Design review: a nanobody against molybdenum cofactor biosynthesis protein D2

The target is molybdenum cofactor biosynthesis protein D2 / thiamineS from Microbacteriaceae.

Target sequence: MAETFASGSAGPGASVALGTVTVRYFAAAIEAAGREEEQLAGCATVGELRDALVERYGPAMARVVANGSFLVDGVVSRDPATPLAGTVDVLPPFAGG

Starting nanobody, numbered sequentially along the chain: QVQLVETGGGLVQAGGSLRLSCVASGGTFSEYQMGWFRQAPGKERDFVAGIIVSAGLSYYQDSVKGRFTISRDNAKNTVYLQMNSLKPEDTAVYYCKAVDANDTTDDDDVAVWGRGTLVTVSS

In silico complex, binder last:
């Protein structure tokens, strides 16, 4: 119908980079990442970040994030579609009891 | 090895406030992630608030954010839950939990729980 000229459909490379987020790791997450903090780009949502961290750091990180929590700018995220912004904290499991 | 004792529960009218205390003895306080869970009659135990003791980083269940504040006092090996603007639905037994912050399991066998303290909020 009226959806013309979305020129960005298959454009060359990333013409606009996704912003970076600061990822901070706490306790067991530090052990899994081998660092306390880093800047990451290319992830737009909590779910994308979770998957990227597992791919990057392997089984140790997978154990942390399977039952752990993400805080996005200090707010607990339960929805993997949650947009990333600012700082994301990666916490070890606790709330699952 | 660590032991947890909760105090501060009681009866309060809706809109009131209470402060719960959880004193940890044994173990090394700074190594723990600690927090509060609650269990209303006939319901499962639900997470309320947590703190990574070494970093002082706190986080909350949505339903209590803005009303409840978790904190710690390293000199007293104590975690507090300040509960403001209490509602009847906050009525529950409140339990303190501690787990080594480096533990990645979700296993109750490695967690330590207190005995609980009853909070009753009347309308």
């Amino acid at each position: 119908m009226a959806e013309t000229f979305a020129s960005g459909s298959a454009g060359p490379g990333a013409s606009v980079a996704l912003g970076t987020v600061t990822v901070r790791y706490f306790a067991a997450a530090i052990e899994a990442a081998g660092r306390e903090e880093e800047q990451l780009a290319g992830c737009a949502t909590v779910g994308e970040l979770r998957d990227a961290l597992v791919e990057r750091y392997g089984p140790a990180m997978a154990r942390v994030v399977a039952n752990g929590s993400f805080l996005v700018d200090g707010v607990v995220s339960r929805d993997p579609a949650t947009p990333l912004a600012g700082t994301v904290d990666v916490l070890p499991p606790f709330a699952g009891g | 090895q660590v032991q947890l004792v909760e105090t501060g529960g009681g009866l309060v009218q809706a809109g009131g406030s209470l402060r719960l205390s959880c004193v940890a003895s044994g173990g090394t306080f700074s190594e723990y992630q600690m927090g509060w869970f609650r269990q209303a009659p006939g319901k499962e135990r639900d997470f309320v608030a947590g703190i990574i003791v070494s970093a002082g980083l706190s986080y909350y269940q949505d339903s209590v954010k803005g009303r409840f504040t978790i904190s710690r006092d390293n000199a007293k090996n104590t975690v507090y839950l300040q509960m403001n603007s209490l509602k009847p639905e906050d009525t529950a037994v409140y339990y303190c939990k501690a787990v080594d912050a480096n533990d990645t399991t979700d296993d109750d066998d490695v967690a330590v729980w207190g005995r609980g303290t009853l909070v009753t909020v009347s309308s």

All structures and changes in binding described here are computed predictions, and none has been confirmed by measurement.

The first candidate changes the binder's isoleucine 52 to tyrosine and lysine 97 to isoleucine. Ile52, in CDR2, rests against the target's Phe26, while Lys97, in CDR3, touches target Phe94 and hydrogen-bonds to its backbone. In the prediction, the pair seems to hurt binding badly. No reliable complex emerges. Isoleucine cannot make lysine's hydrogen bond and tyrosine may be too bulky, so either could be responsible.

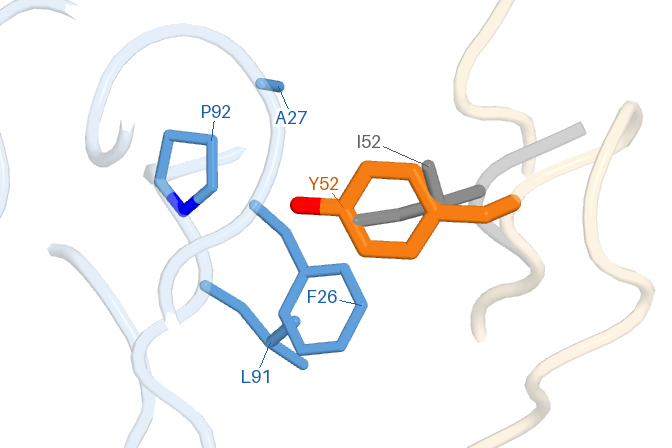
Isoleucine 52 to tyrosine near target Phe26 and Leu91, with the old side chain gray, the new one orange and the target's residues blue. The close-ups each come from a single predicted structure, whose polar contacts are dashed; the description keeps to bonds found in a majority of the models.

Again from the starting design, the next candidate mutates lysine 97 to methionine and threonine 105 to leucine. Lys97 holds the target's Phe94 backbone, and Thr105, also in CDR3, grazes target Pro93. The computed outcome is strongly negative for binding, with the placement of the binder left uncertain. Both replacements for Lys97 remove its amine, which suggests that the hydrogen bond matters, although neither is tested alone.

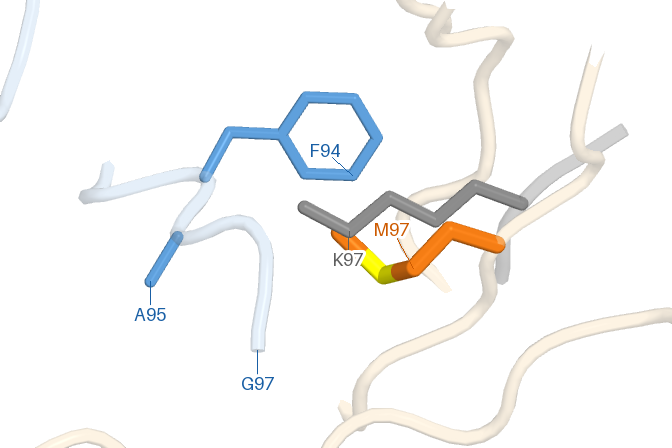
Lysine 97 to methionine near target Phe94, Ala95 and Gly97.

Isoleucine 52 to leucine comes next, with alanine 101 to serine in CDR3. Ile52 lies on target Phe26, and Ala101 shares a backbone hydrogen bond with target Ala28. These mutations raise predicted affinity, and the candidate becomes the current lead. Leu52 stays on Phe26, while Ser101 loses the bond and only brushes the target. Elsewhere, binder Gln33 gains a hydrogen bond to the target's Pro92 backbone, and binder Phe47 and Tyr59 reach target Val76 and Phe94, respectively. The nanobody may be seating more snugly.

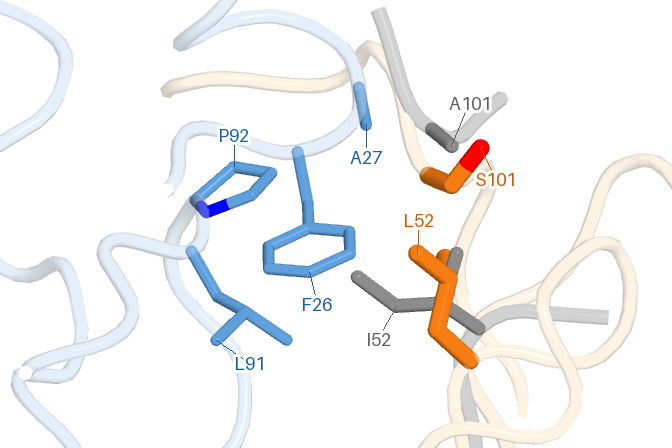
Isoleucine 52 to leucine and alanine 101 to serine near target Phe26, Ala27, Leu91 and Pro92.

Aspartate 106 to lysine reverses a charge in CDR3, at a residue touching the target's Asn67 and Pro93. The mutation seems to help binding in the model and is carried into the current lead. Lys106 retains only the Asn67 contact, and binder Ser101 recovers the backbone bond to target Ala28. No new salt bridge appears, so the benefit may come from easing repulsion within this aspartate-rich loop.

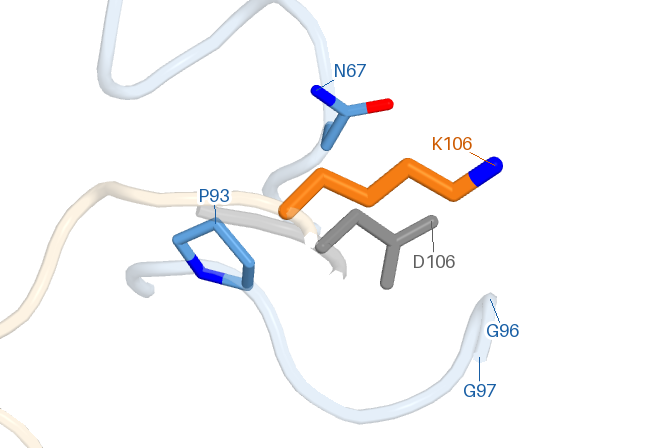
Aspartate 106 to lysine near target Asn67, Pro93 and Gly96.

Another candidate combines glycine 35 to arginine in CDR1 with alanine 55 to threonine in CDR2. Gly35 lies at the edge of target Phe94, and Ala55 sits against target Phe26. Compared with the current lead, the computed result is sharply negative, and there is no dependable binding pose. Both mutations enlarge small residues beside aromatic rings of the target, so crowding is plausible at either site.

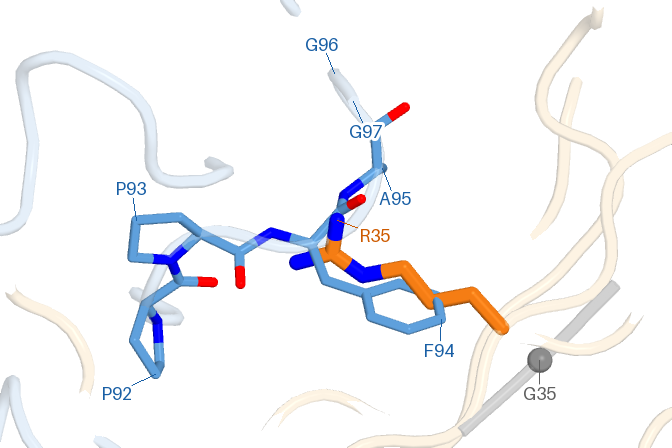
Glycine 35 to arginine, laid onto the earlier design's pose, near target Pro93, Phe94 and Ala95.

Tyrosine 59 to tryptophan is paired with threonine 104 to glutamine. Tyr59, in CDR2, covers the target's Leu71, Val76, Leu91 and Phe94, while Thr104, in CDR3, meets Arg63 and Val64 on a target helix. This pair greatly lowers predicted affinity. The complex cannot be modelled with confidence. The larger ring may overfill its hydrophobic patch, or the longer polar glutamine may fit poorly against the helix.

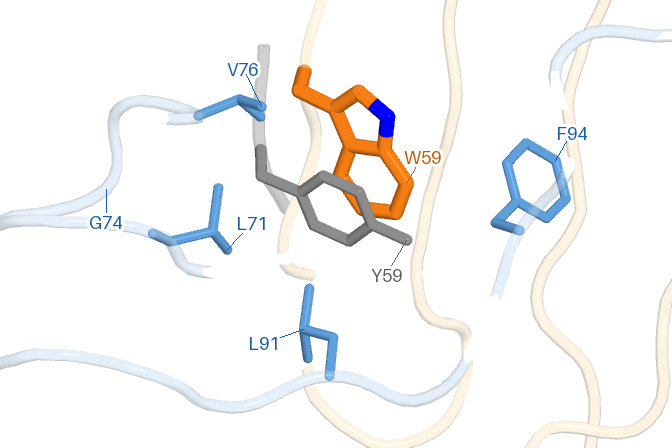
Tyrosine 59 to tryptophan near target Leu71, Val76, Leu91 and Phe94.

Threonine 104 to tyrosine, on its own, puts a ring where threonine touches target Arg63 and Val64. Modelled binding seems to suffer heavily. Tyr104 leaves Arg63, contacts the target's Ala28, Val64, Pro92 and Pro93, and makes a backbone hydrogen bond with its Asn67. Binder Trp113 also reaches target Gly97, but Ser101 loses its bond to Ala28. The ring probably displaces the loop, and the added contacts do not compensate.

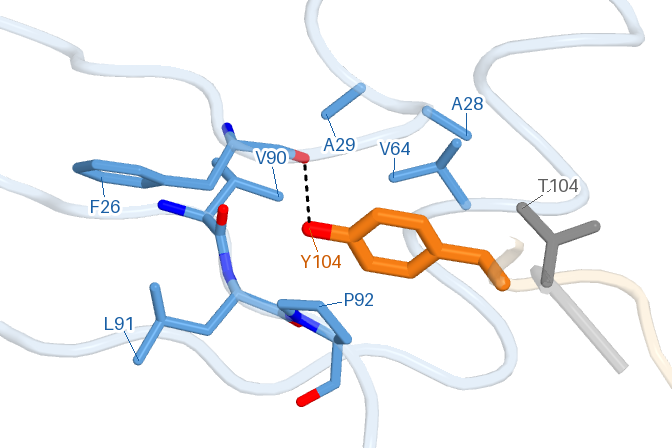
Threonine 104 to tyrosine near target Ala28, Val64 and Pro92.

The following candidate takes asparagine 102 to arginine and threonine 104 to valine. In CDR3, Asn102 skims target Ala27 and Ala28, and Thr104 rests on target Arg63 and Val64. The computed outcome is positive for binding, and both mutations join the current lead. Arg102 has only a light contact with Ala28, while Val104 keeps both helix contacts. Valine preserves threonine's branched shape with a methyl in place of the hydroxyl, which should suit Val64, but arginine may contribute too.

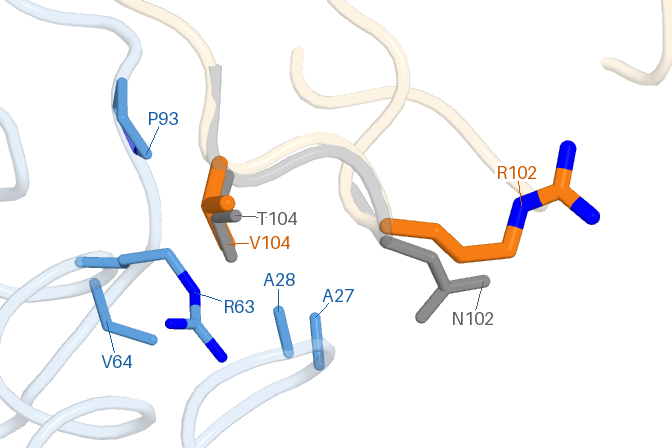
Threonine 104 to valine and asparagine 102 to arginine near target Ala28, Arg63 and Val64.

Valine 104 to asparagine makes that contact with target Arg63 and Val64 polar. It lowers predicted affinity substantially. Asn104 touches only Val64, and the binder loses its Gln33 and Asp107 hydrogen bonds to the target's Pro93 and Gly96 backbones, along with the Tyr59 contact on Phe94. A compact, branched side chain at 104 appears to steady the wider interface.

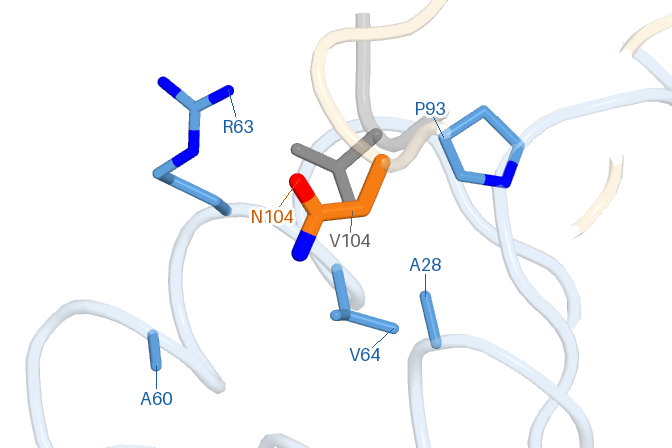
Valine 104 to asparagine near target Arg63, Val64 and Pro93.

Glutamine 33 to glutamate and serine 101 to aspartate add two negative charges. Gln33, in CDR1, hydrogen-bonds to the target's Pro92 and Pro93 backbone and touches Phe94; Ser101 lightly contacts target Ala27, Ala28 and Pro92. The pair seems very harmful to predicted binding and yields no credible pose. Glutamate cannot donate hydrogen bonds to backbone carbonyls as glutamine does, and either charge may be costly against this uncharged surface.

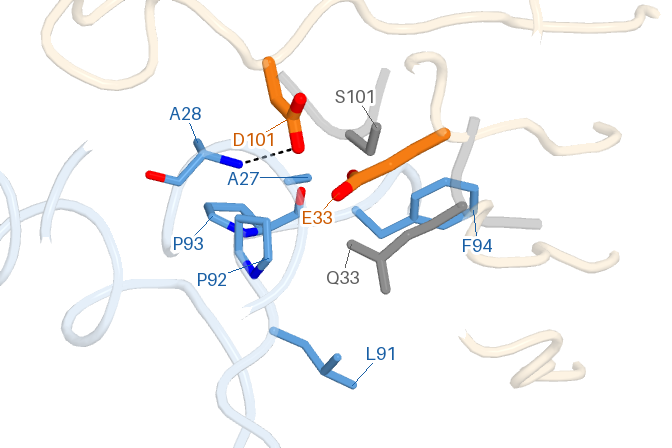
Glutamine 33 to glutamate and serine 101 to aspartate near target Ala28, Pro92, Pro93 and Phe94.

Leucine 52 to isoleucine restores the starting residue, at a position now touching target Phe26 and Leu91. Against the current lead, the computed effect is negative. Ile52 keeps both contacts, yet the Gln33 bond to Pro93 and the Tyr59 contact with Phe94 disappear, as does a salt bridge from the binder's framework Asp46 to target Arg78. This isolates a preference for leucine, perhaps because branching farther from the backbone lets the surfaces settle together.

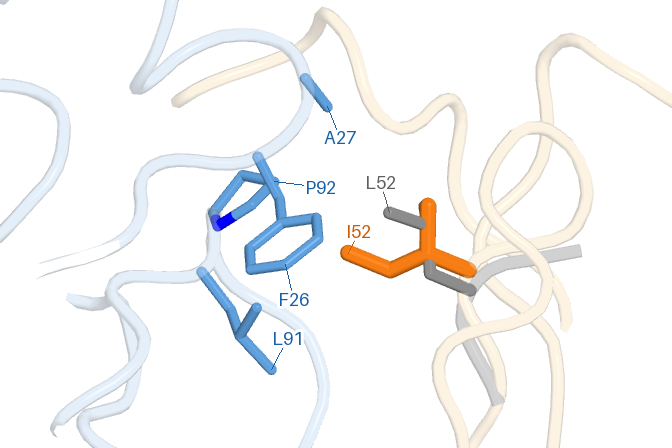
Leucine 52 to isoleucine near target Phe26 and Leu91.

Leucine 57 to isoleucine accompanies threonine 105 to tryptophan. Leu57, in CDR2, spans the target's Phe26, Asp89 and Leu91, whereas Thr105 scarcely reaches target Pro93. Predicted affinity falls steeply. Ile57 keeps only Phe26, and Trp105 remains peripheral. Binder Asp108 picks up target Gly97, but the same Gln33, Asp46 and Tyr59 interactions are lost. Reduced packing at 57 is a likely cause, though tryptophan cannot be excluded.

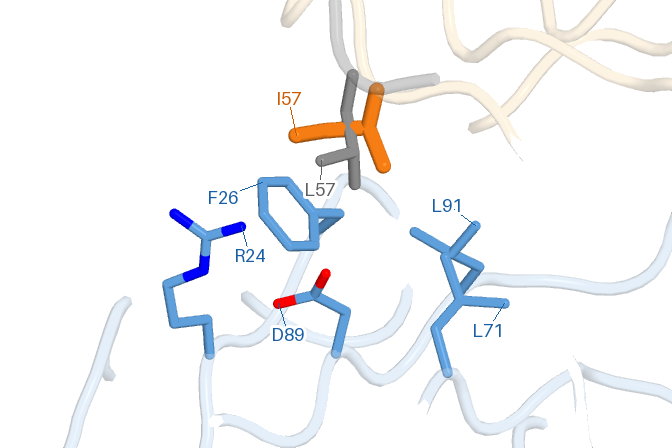
Leucine 57 to isoleucine near target Phe26, Asp89 and Leu91.

A further candidate changes serine 58 to glycine and aspartate 107 to leucine. Ser58, in CDR2, brushes target Gly74; Asp107, in CDR3, lies against target Pro93 and Phe94 and hydrogen-bonds to the Gly96 backbone. The modelled binding looks much weaker. Gly58 has no persistent contact, Leu107 retains only Pro93, and those three interactions of Gln33, Asp46 and Tyr59 vanish again. Leucine cannot replace aspartate's hydrogen bond, and glycine may also loosen CDR2.

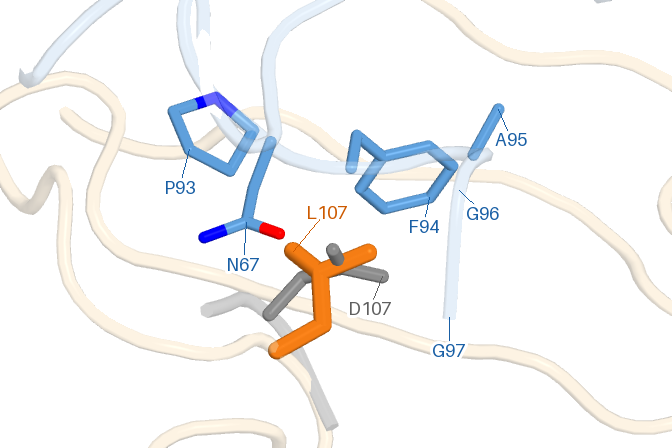
Aspartate 107 to leucine near target Pro93, Phe94 and Gly96.

Valine 99 to tyrosine is tried with aspartate 107 to threonine. Both CDR3 residues touch target Phe94, and Asp107 also holds the Gly96 backbone. The computed outcome is deeply negative for binding, with no trustworthy pose. Tyrosine may crowd Phe94, or threonine may fail to reproduce aspartate's hydrogen bond.

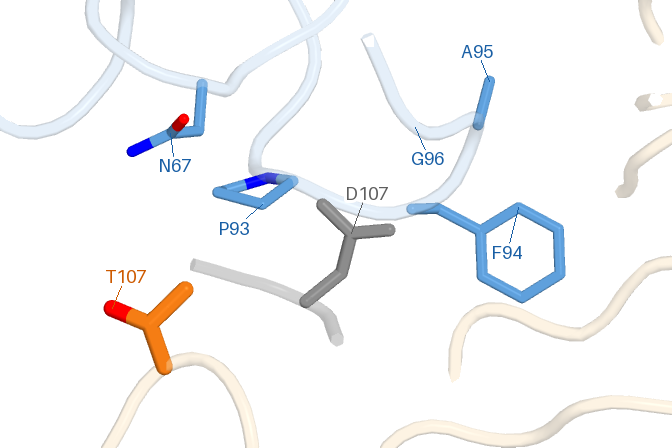
Aspartate 107 to threonine, laid onto the earlier design's pose, near target Pro93, Phe94 and Gly96.

Tyrosine 59 to phenylalanine and valine 99 to phenylalanine alter two neighbors of target Phe94, with Tyr59 also covering the target's Leu71, Val76 and Leu91. Together they sharply lower predicted affinity, and the binder's position becomes unreliable. A second failure with a ring at 99 suggests limited room, although the missing hydroxyl at 59 could also matter.

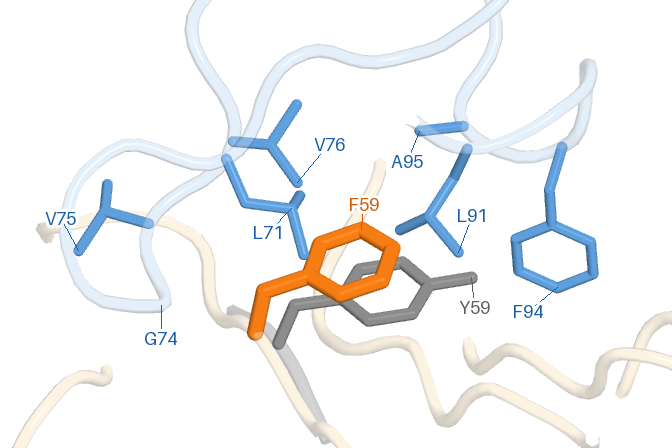
Tyrosine 59 to phenylalanine, laid onto the earlier design's pose, near target Leu71, Val76, Leu91 and Phe94.

Serine 101 to isoleucine enlarges a residue that only grazes target Ala27, Ala28 and Pro92. In the prediction, it seems to damage binding severely. Ile101 presses against Ala27. The contacts do not explain so large a loss, though a bulky, branched residue may distort the loop.

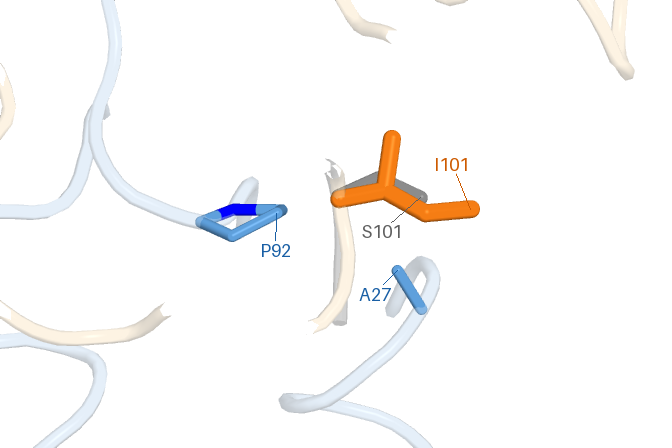
Serine 101 to isoleucine near target Ala27 and Pro92.

Valine 99 to alanine trims a side chain resting on target Phe94. The computed result is negative relative to the current lead. Ala99 still touches Phe94, but binder Tyr59 no longer does, and Asp107 loses its bond to target Gly96. Valine probably supplies enough bulk to hold this stretch of the target in place without crowding it.

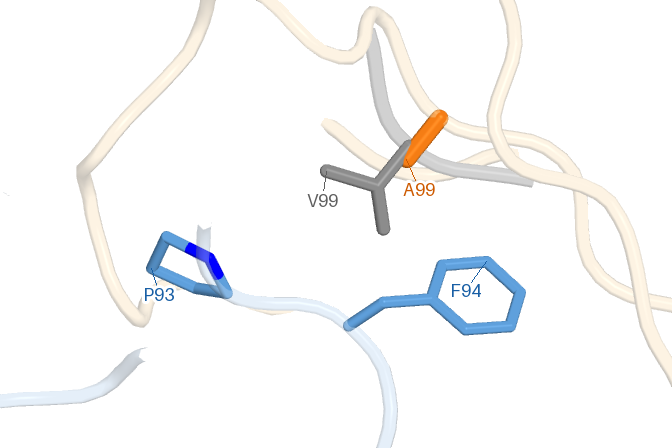
Valine 99 to alanine near target Pro93 and Phe94.

The best design overall carries isoleucine 52 to leucine, alanine 101 to serine, asparagine 102 to arginine, threonine 104 to valine and aspartate 106 to lysine. It is predicted to bind far better than the starting nanobody, with a confidently modelled interface.

Final sequence: QVQLVETGGGLVQAGGSLRLSCVASGGTFSEYQMGWFRQAPGKERDFVAGILVSAGLSYYQDSVKGRFTISRDNAKNTVYLQMNSLKPEDTAVYYCKAVDSRDVTKDDDVAVWGRGTLVTVSS

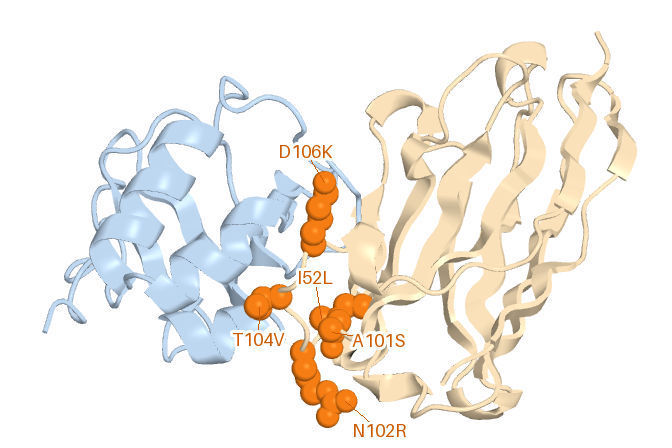
The whole final complex, with the target pale blue, the binder pale orange and the side chains that differ from the start as orange spheres.

The predictions favor a binder that grips the target's C-terminal stretch from Pro92 to Gly96. Binder Phe37, Phe47, Tyr59 and Val99 surround target Phe94, while Gln33, Lys97 and Asp107 hydrogen-bond to the backbone of this stretch. These polar residues are worth keeping, although each is replaced only alongside another mutation. On the target's Phe26, Leu71, Val76 and Leu91, the favored arrangement is leucine at binder positions 52 and 57, alanine at 55 and tyrosine at 59. The framework adds the Asp46 salt bridge to target Arg78, and Tyr60, Asp62 and Lys65 engage the target from Asp73 to Val76.

In CDR3, the predictions favor a small residue at 101, a compact branched one such as valine at 104 against target Arg63 and Val64, and lysine over aspartate at 106 beside target Asn67. They argue against tyrosine or asparagine at 104, isoleucine at 52 or 101, and alanine at 99. With less certainty, they also disfavor rings at 99, added bulk at 35 or 55, and new negative charge at 33 or 101.